# Designing a nanobody against a DUF2591 protein

The target is a DUF2591 domain-containing protein from Rhodocyclales.

Target sequence: MRVTSLEGALLDFWVAKSESLKLLPEIPDAGQPHVNGSGCWHPDTYHPSSDWSQGGAIIADDWYAIEDALIEWFGLNWPFIKAITDTPLKWLMRAYVKTKFGDEVEDVEGLLPGQ

Starting nanobody, numbered sequentially along the chain: QVQLQESGGGLVQAGGSLTLSCAVSGLTDEVKGVGWFRQAPGKEREFVAAIRLASGRTYYTDSVKGRFTISRDNAKNTVFLQMNSLKPEDTAVYYCAARKLYSGRYYDREEEYDYWGQGTQVTVSS

Predicted starting complex, target first:
């Protein structure tokens, strides 16, 4: 699955996975990520792609890496692309996932709660 | 795999200039940043300069700011260190190093770099 196509709970899952890679503690084998040293990720409480209070901390910690990822996708003119600037938190979180996993991630439909 | 080769070292008089080159080959799409480190005899290896290959943002240790310039030629996968106003204390073996991570914080730490060149000697005579 292309990272540029991630959105909603699926994007938030991969953001949580990306955050788990920053932690020294081992990641559980159940495929569920950990975030901010708290318990497992859950779509009802963790939505960094739509909640600036959650996504903003990631941006503050990793801005230059996120910038590099956006430049790799769209060039130096990415801040002038209306589709990106109309939904900036979504694109910033996609770029964050790219910094850890590259341009594609595996499908995880069986790992998401509900549908 | 990524391979690095430095060139451009040599002997130069104090106040002189020298340009080092770091040729990056192999899996170059994995390389997100390049840094220069140096080691004087009897000293620990220290950070000199780094560049983020996507953005072109640069970082320098305080002792070289205003004298050294790191730059890149992405078409040739080459990073340069232009060294001006050289001093005897700049005498060292200079290493280029490459990193796979988009790291935003620790550009000056050796452990953040995944690939290293063999080094090139720079000697600044008084």
């Amino acid at each position: 699955m292309r990272v540029t196509s991630l959105e909603g709970a699926l994007l938030d899952f991969w953001v949580a996975k990306s955050e788990s890679l920053k932690l020294l503690p081992e990641i559980p084998d159940a495929g569920q990520p950990h975030v901010n040293g708290s318990g497992c990720w859950h779509p009802d409480t963790y939505h960094p792609s739509s909640d600036w209070s959650q996504g903003g901390a990631i941006i503050a910690d990793d801005w230059y890496a996120i910038e590099d990822a956006l430049i790799e996708w769209f060039g130096l003119n990415w801040p002038f692309i209306k589709a990106i600037t109309d939904t900036p938190l979504k694109w910033l979180m996609r770029a964050y996932v790219k910094t850890k996993f590259g341009d594609e991630v595996e499908d995880v439909e069986g790992l998401l709660p509900g549908q | 795999q990524v391979q690095l080769q430095e060139s451009g070292g040599g002997l130069v008089q104090a106040g002189g200039s020298l340009t080092l080159s770091c040729a990056v080959s192999g899996l170059t799409d994995e390389v997100k940043g390049v840094g220069w480190f140096r080691q004087a005899p009897g000293k620990e290896r220290e950070f000199v300069a780094a560049i983020r290959l996507a953005s072109g943002r640069t970082y320098y240790t305080d002792s070289v700011k205003g004298r050294f310039t790191i730059s890149r030629d992405n078409a040739k996968n080459t990073v340069f260190l232009q060294m001006n106003s050289l001093k005897p204390e700049d005498t060292a073996v200079y290493y280029c190093a490459a990193r796979k991570l988009y790291s935003g914080r620790y550009y000056d730490r050796e452990e953040e770099y995944d690939y290293w060149g063999q080094g090139t000697q720079v000697t600044v005579s008084s």

All structures and binding effects here are computed rather than measured, and they may be mistaken.

## CDR2 and the middle of CDR3

Problem: What happens when the nanobody takes R57I in CDR2 and G104Y in CDR3?

Solution: The pair is predicted to weaken binding. In the starting design, R57 lies against the target's Y64 and forms a salt bridge with its E67, while G104 makes no lasting contact. Isoleucine cannot form that bridge, and tyrosine adds bulk where there was no side chain. The design has no reliable pose, and this result alone cannot divide the blame.

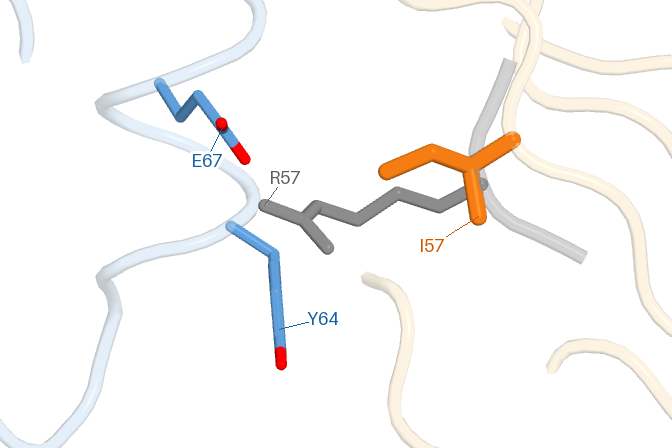
R57I near target Y64 and E67, with the old side chain in gray, the new one in orange and target residues in blue. Only one of the repeated predictions is pictured each time, with dashes for its possible hydrogen bonds; only those that persist from model to model count as bonds in the text.

Problem: How does the starting design respond to S55D in CDR2?

Solution: Predicted affinity is far lower. S55 hydrogen bonds to the target's D68 through both its backbone and its hydroxyl. Aspartate replaces that donor hydroxyl with a negative charge, which would probably repel D68. No clear binding position emerges.

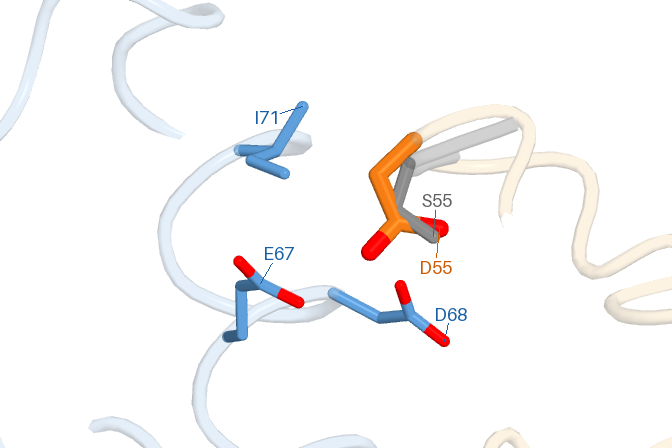
S55D laid onto the earlier pose, with target E67, D68 and I71.

Problem: What does Y102Q do in CDR3?

Solution: It is predicted to impair binding. Y102 nestles against the target's A65, D68, A69, E72, K98 and T99, and hydrogen bonds to E72. Glutamine can also donate a hydrogen bond, but its flexible chain probably cannot cover this patch as a flat ring does. The placement of the nanobody becomes uncertain.

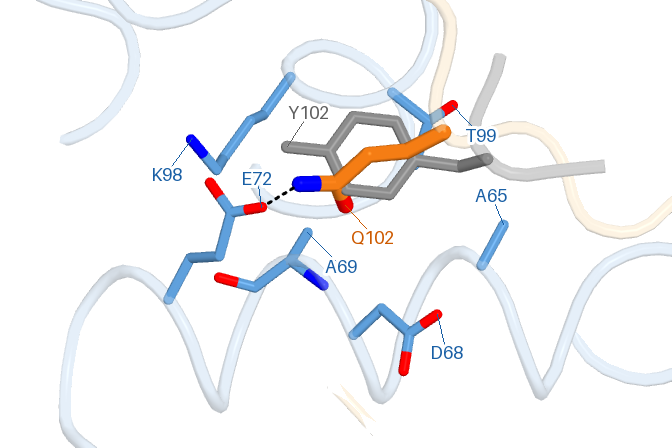
Y102Q among target A65, D68, A69, E72, K98 and T99.

Problem: How does R57I fare on its own?

Solution: The mutation is predicted to be harmful, so the first design's decline does not require G104Y. Again there is no dependable pose. Isoleucine is hydrophobic but shorter than arginine and uncharged, which suggests that the reach past the target's Y64 and the pairing with its E67 are worth keeping.

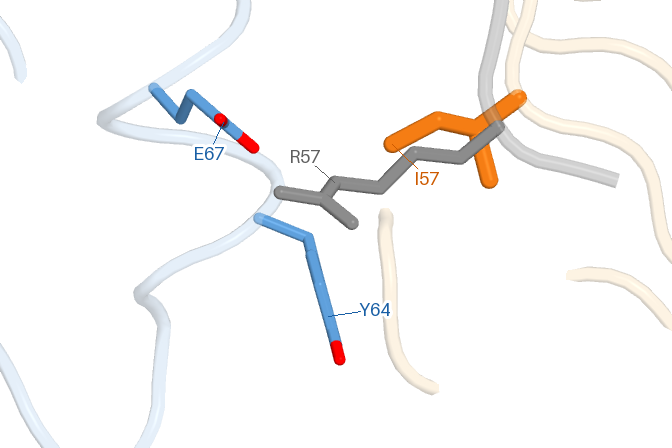
R57I beside target Y64 and E67.

Problem: What comes of combining S55G and Y59N in CDR2 with Y102F in CDR3?

Solution: Together they are predicted to diminish binding. S55G removes the hydroxyl that bonds to the target's D68, Y102F removes the one that bonds to its E72, and Y59N replaces a ring that only grazes its Y64. The pose is unresolved, and any of the three could contribute. The starting design remains the running best.

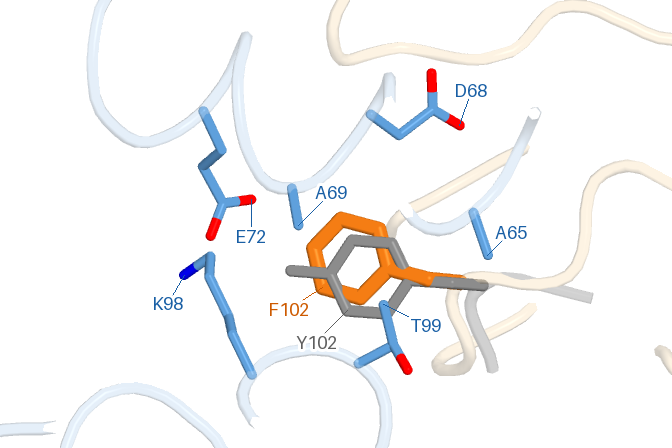
Y102F with target A65, D68, A69, E72, K98 and T99.

## CDR3 and its neighboring loops

Problem: What is the effect of E112F, late in CDR3?

Solution: It is predicted to improve binding, and this design becomes the running best. Neither the old glutamate nor the new phenylalanine holds a steady contact with the target, although the nanobody's R52 gains a hydrogen bond to the backbone of target Y64. Direct contacts at 112 do not explain the gain. Shedding a negative charge may suit this acidic target surface, or the loop may settle differently.

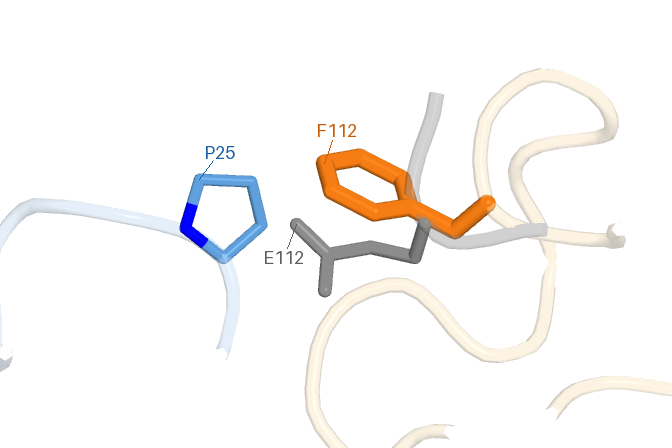
E112F with target P25.

Problem: With F112 in place, what does Y102F do by itself?

Solution: It is predicted to weaken binding sharply, and the pose can no longer be trusted. Phenylalanine keeps the ring that lies against the target's A65, D68, A69, E72 and T99, but lacks the hydroxyl that bonds to E72. Taken with Y102Q, this suggests that the site needs both the ring and the polar group at its tip.

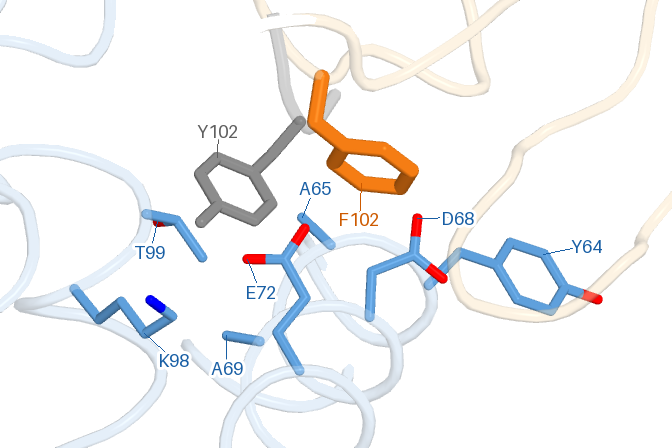
Y102F laid onto the earlier pose, with target Y64, A65, D68, A69, E72, K98 and T99.

Problem: How do A54P in CDR2 and G104A in CDR3 work together?

Solution: Predicted affinity is much lower than for the running best. A54 rests on the target's D68 and I71, while G104 has no regular partner. Both mutations restrict the backbone and might reshape their loops, but without a credible pose the cause stays open.

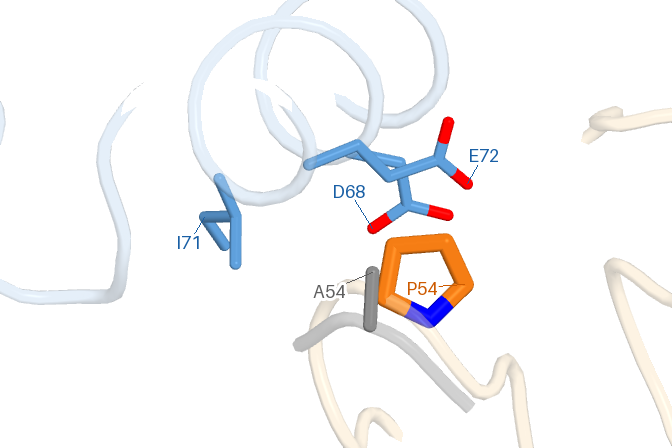
A54P laid onto the earlier pose, with target D68, I71 and E72.

Problem: What follows from the nanobody mutations D29S in CDR1, R52W in CDR2 and F112D in CDR3?

Solution: The trio is predicted to be very harmful, and it leaves no well-defined pose. R52 lies along the target's Y64, hydrogen bonds to that residue's backbone and forms a salt bridge with target D68. Tryptophan is bulky and cannot supply the charge. The nanobody's D29 and F112 have no stable contacts, though F112D restores a negative charge at 112. R52W is a plausible culprit, but it is not isolated.

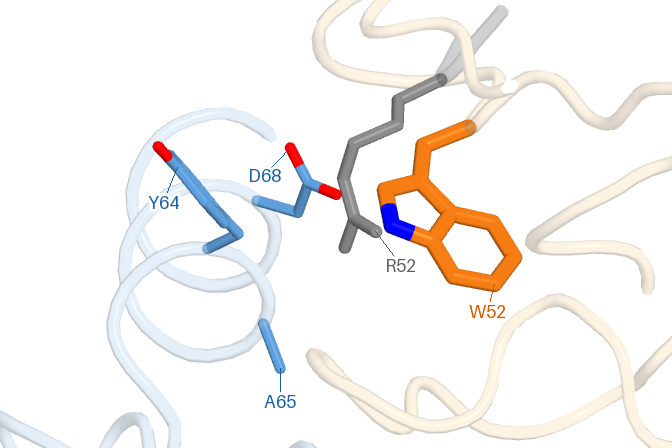
R52W beside target Y64, A65 and D68.

Problem: What do G104A and Y106K do in CDR3?

Solution: They are predicted to be harmless, leaving binding about the same. Unlike glycine, A104 packs against the target's D62 and Y64, while position 106 stays out of steady contact as either tyrosine or lysine. The added packing brings no evident net gain, so the running best still carries only E112F.

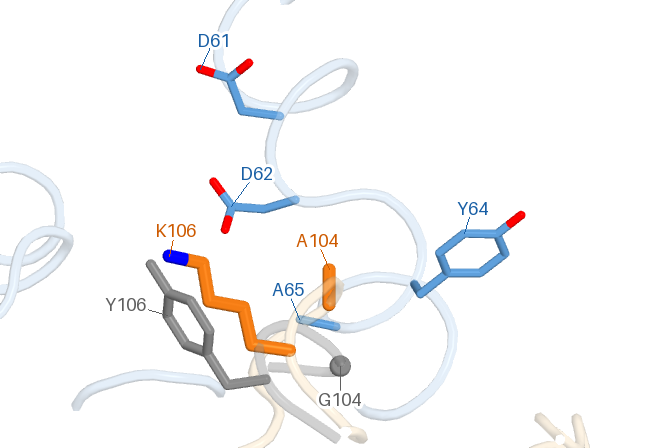
G104A and Y106K with target D61, D62, Y64 and A65.

## CDR2 along the target's helix

Problem: What happens when A54P is paired with S103A in CDR3?

Solution: This pair is predicted to strengthen binding, and both mutations join the running best. P54 keeps alanine's contacts with the target's D68 and I71 and extends them to E72. S103 only brushes target A65, and A103 has no persistent contact. The pose shifts: the nanobody's R52 now packs against D68 but loses its bond to the Y64 backbone, and its R105 loses a bond to the backbone of target D61.

Proline's ring may fit the helix surface well, but neither mutation can claim the gain alone. A54P also appears in the design that fares badly with G104A, so its effect seems to depend on its surroundings.

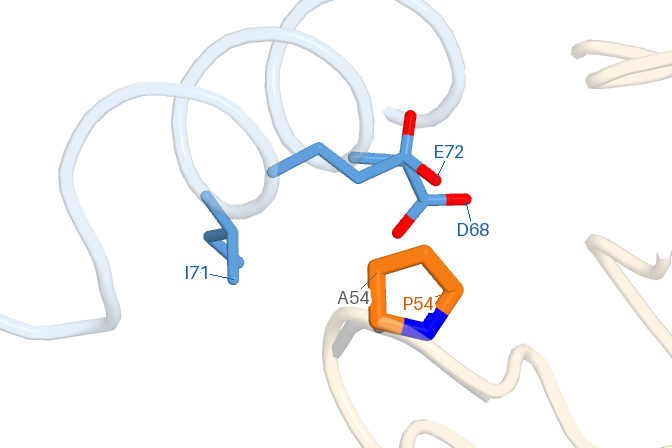
A54P against target D68, I71 and E72.

Problem: How does the running best handle R52K and S55D in CDR2 together with R105K in CDR3?

Solution: The combination is predicted to impair binding severely. Beforehand, R52 packs against the target's Y64 and D68 and forms a salt bridge with D68, S55 hydrogen bonds to D68, and R105 forms a salt bridge with target D61. Lysine keeps the charge but lacks arginine's broad, flat tip. No convincing pose remains. Since S55D alone is already predicted to do great harm, little can be learned about the lysines.

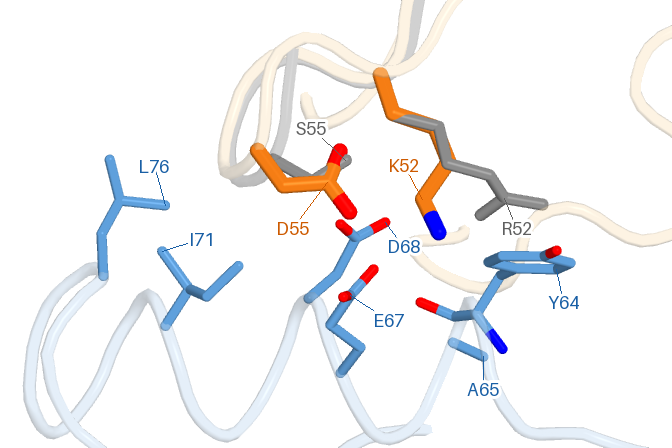
R52K and S55D laid onto the earlier pose, with target Y64, A65, E67, D68, I71 and L76.

Problem: What about S55Y?

Solution: Predicted affinity is much lower, and the nanobody's position is again in doubt. Tyrosine keeps a hydroxyl but carries it far from the backbone, where it is unlikely to reproduce serine's close grip on the target's D68. Alongside S55D, this suggests that the position needs a side chain that is both short and able to donate a hydrogen bond.

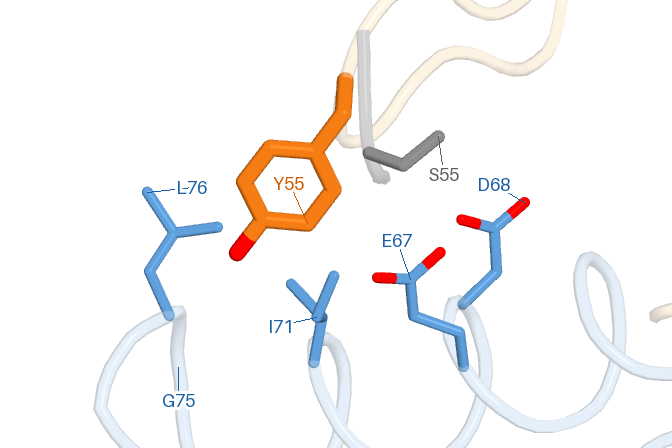
S55Y near target E67, D68, I71, G75 and L76.

Problem: What results from S55N together with F112N and Y113G in CDR3?

Solution: These mutations are predicted to diminish binding greatly, with no settled pose. Asparagine can donate a hydrogen bond, but it is larger than S55 and may meet the target's D68 at a poorer angle. F112 only skims target P25 and Y113 has no consistent contact, though removing both rings could loosen CDR3. The effects cannot be separated.

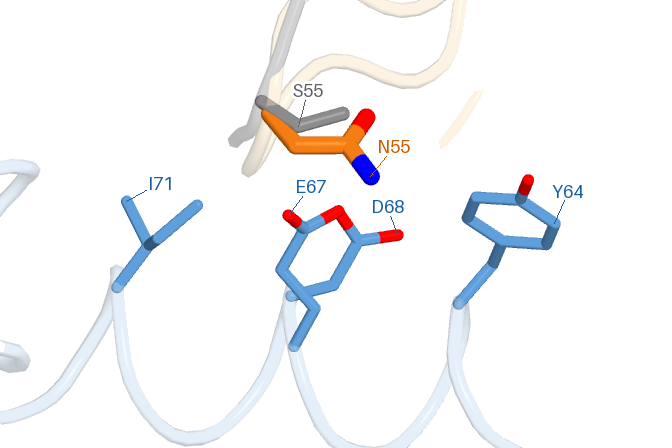
S55N laid onto the earlier pose, with target Y64, E67, D68 and I71.

## The CDR3 stretch after Y102

Problem: What do G104A, Y106K and Y107H do on a background of P54, A103 and F112?

Solution: They are predicted to boost binding, and all three are carried into the running best. G104 makes only glancing contact with the target's D62 and A65, whereas A104 packs against D62 and hydrogen bonds through its backbone to target D29. K106, unlike the tyrosine before it, lightly touches that same aspartate. Position 107 has no steady contact either way, and the nanobody's R105 loses its salt bridge with target D61.

The new hold on the target's loop may account for the gain. However, G104A with Y106K is predicted to be neutral on the earlier background, so Y107H, the changed background or both seem to matter.

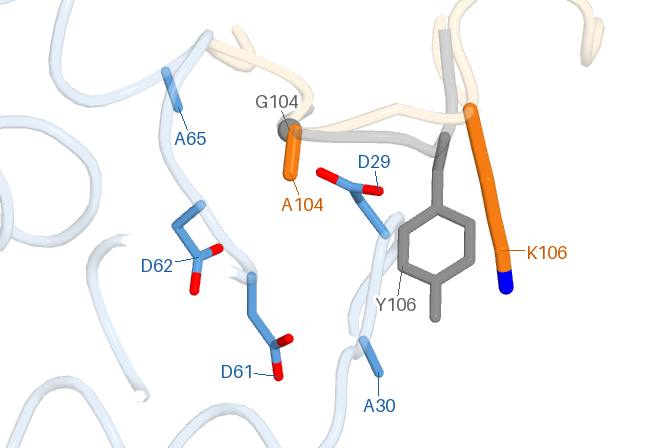
G104A and Y106K with target D29, A30, D61, D62 and A65.

Problem: What is the effect of A103Y?

Solution: It is predicted to be strongly harmful. A103 just brushes the target's D29 and A65, and Y103 makes similarly faint contact with its Y64 and A65. These small changes do not explain so large a drop. The ring gains no real packing, and it may disturb the loop next to the nanobody's Y102.

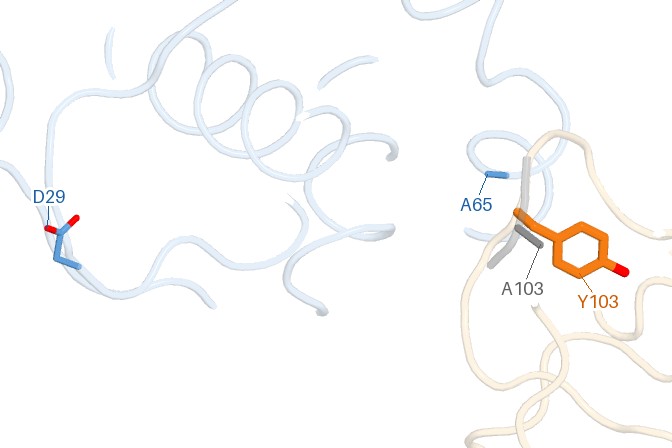
A103Y near target D29 and A65.

Problem: How does the running best respond to Y59L in CDR2 with Y102T and A104R in CDR3?

Solution: Binding is predicted to weaken substantially. T102 keeps only the contact with target A65, losing the rest of tyrosine's packing and the hydrogen bond to E72. R104 loses alanine's contacts with target D29 and D62, and L59 gives up a faint touch on Y64. The pose shifts, with A103 now against the target's K100 and R105 bonding to the backbone of its D61. Damage from Y102T would fit the other results at 102, but it is not tested alone.

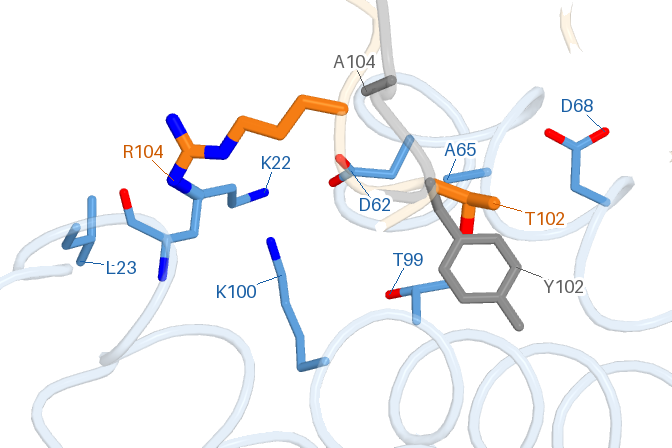
Y102T and A104R with target K22, L23, D62, A65, D68, T99 and K100.

## The whole interface

The best design overall carries A54P, S103A, G104A, Y106K, Y107H and E112F. Its predicted affinity is far higher than that of the starting nanobody, and its interface is modelled with confidence.

Final sequence: QVQLQESGGGLVQAGGSLTLSCAVSGLTDEVKGVGWFRQAPGKEREFVAAIRLPSGRTYYTDSVKGRFTISRDNAKNTVFLQMNSLKPEDTAVYYCAARKLYAARKHDREEFYDYWGQGTQVTVSS

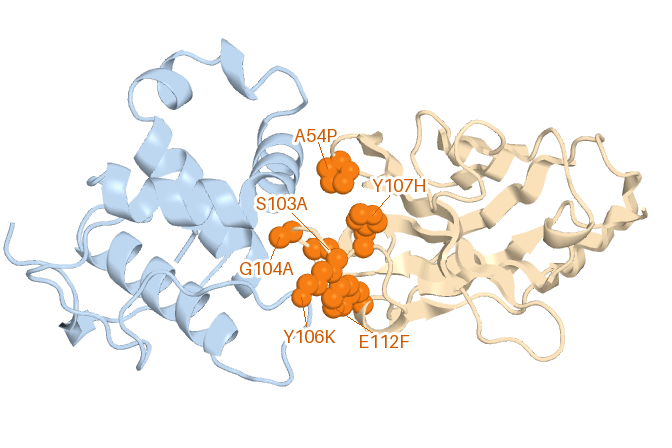
The final complex, with the target in pale blue, the nanobody in pale orange and side chains that differ from the start as orange spheres.

The predictions favor a binder that meets the target's acidic helix with positive charges and well-placed hydrogen bond donors. On the nanobody, K32 pairs with target E72, R52 with D68 and R57 with E67, and both arginines lie against Y64. Position 55 favors a small serine that bonds to D68, and position 102 favors tyrosine, with its ring against the helix and its hydroxyl on E72. Of these, 55, 57 and 102 have support from single mutations.

Around that core, the predictions favor compact residues in the right combination: P54 against target D68, I71 and E72, alanine at 103, and A104 against target D29 and D62. R105 meets the target's A60 and D61, while L101 and F112 end up against its P28, with F112 also on its D29. The changes to avoid are a negative charge or a large ring at 55, loss of the arginine at 57, loss of either the ring or the hydroxyl at 102, and a bulky side chain at 103.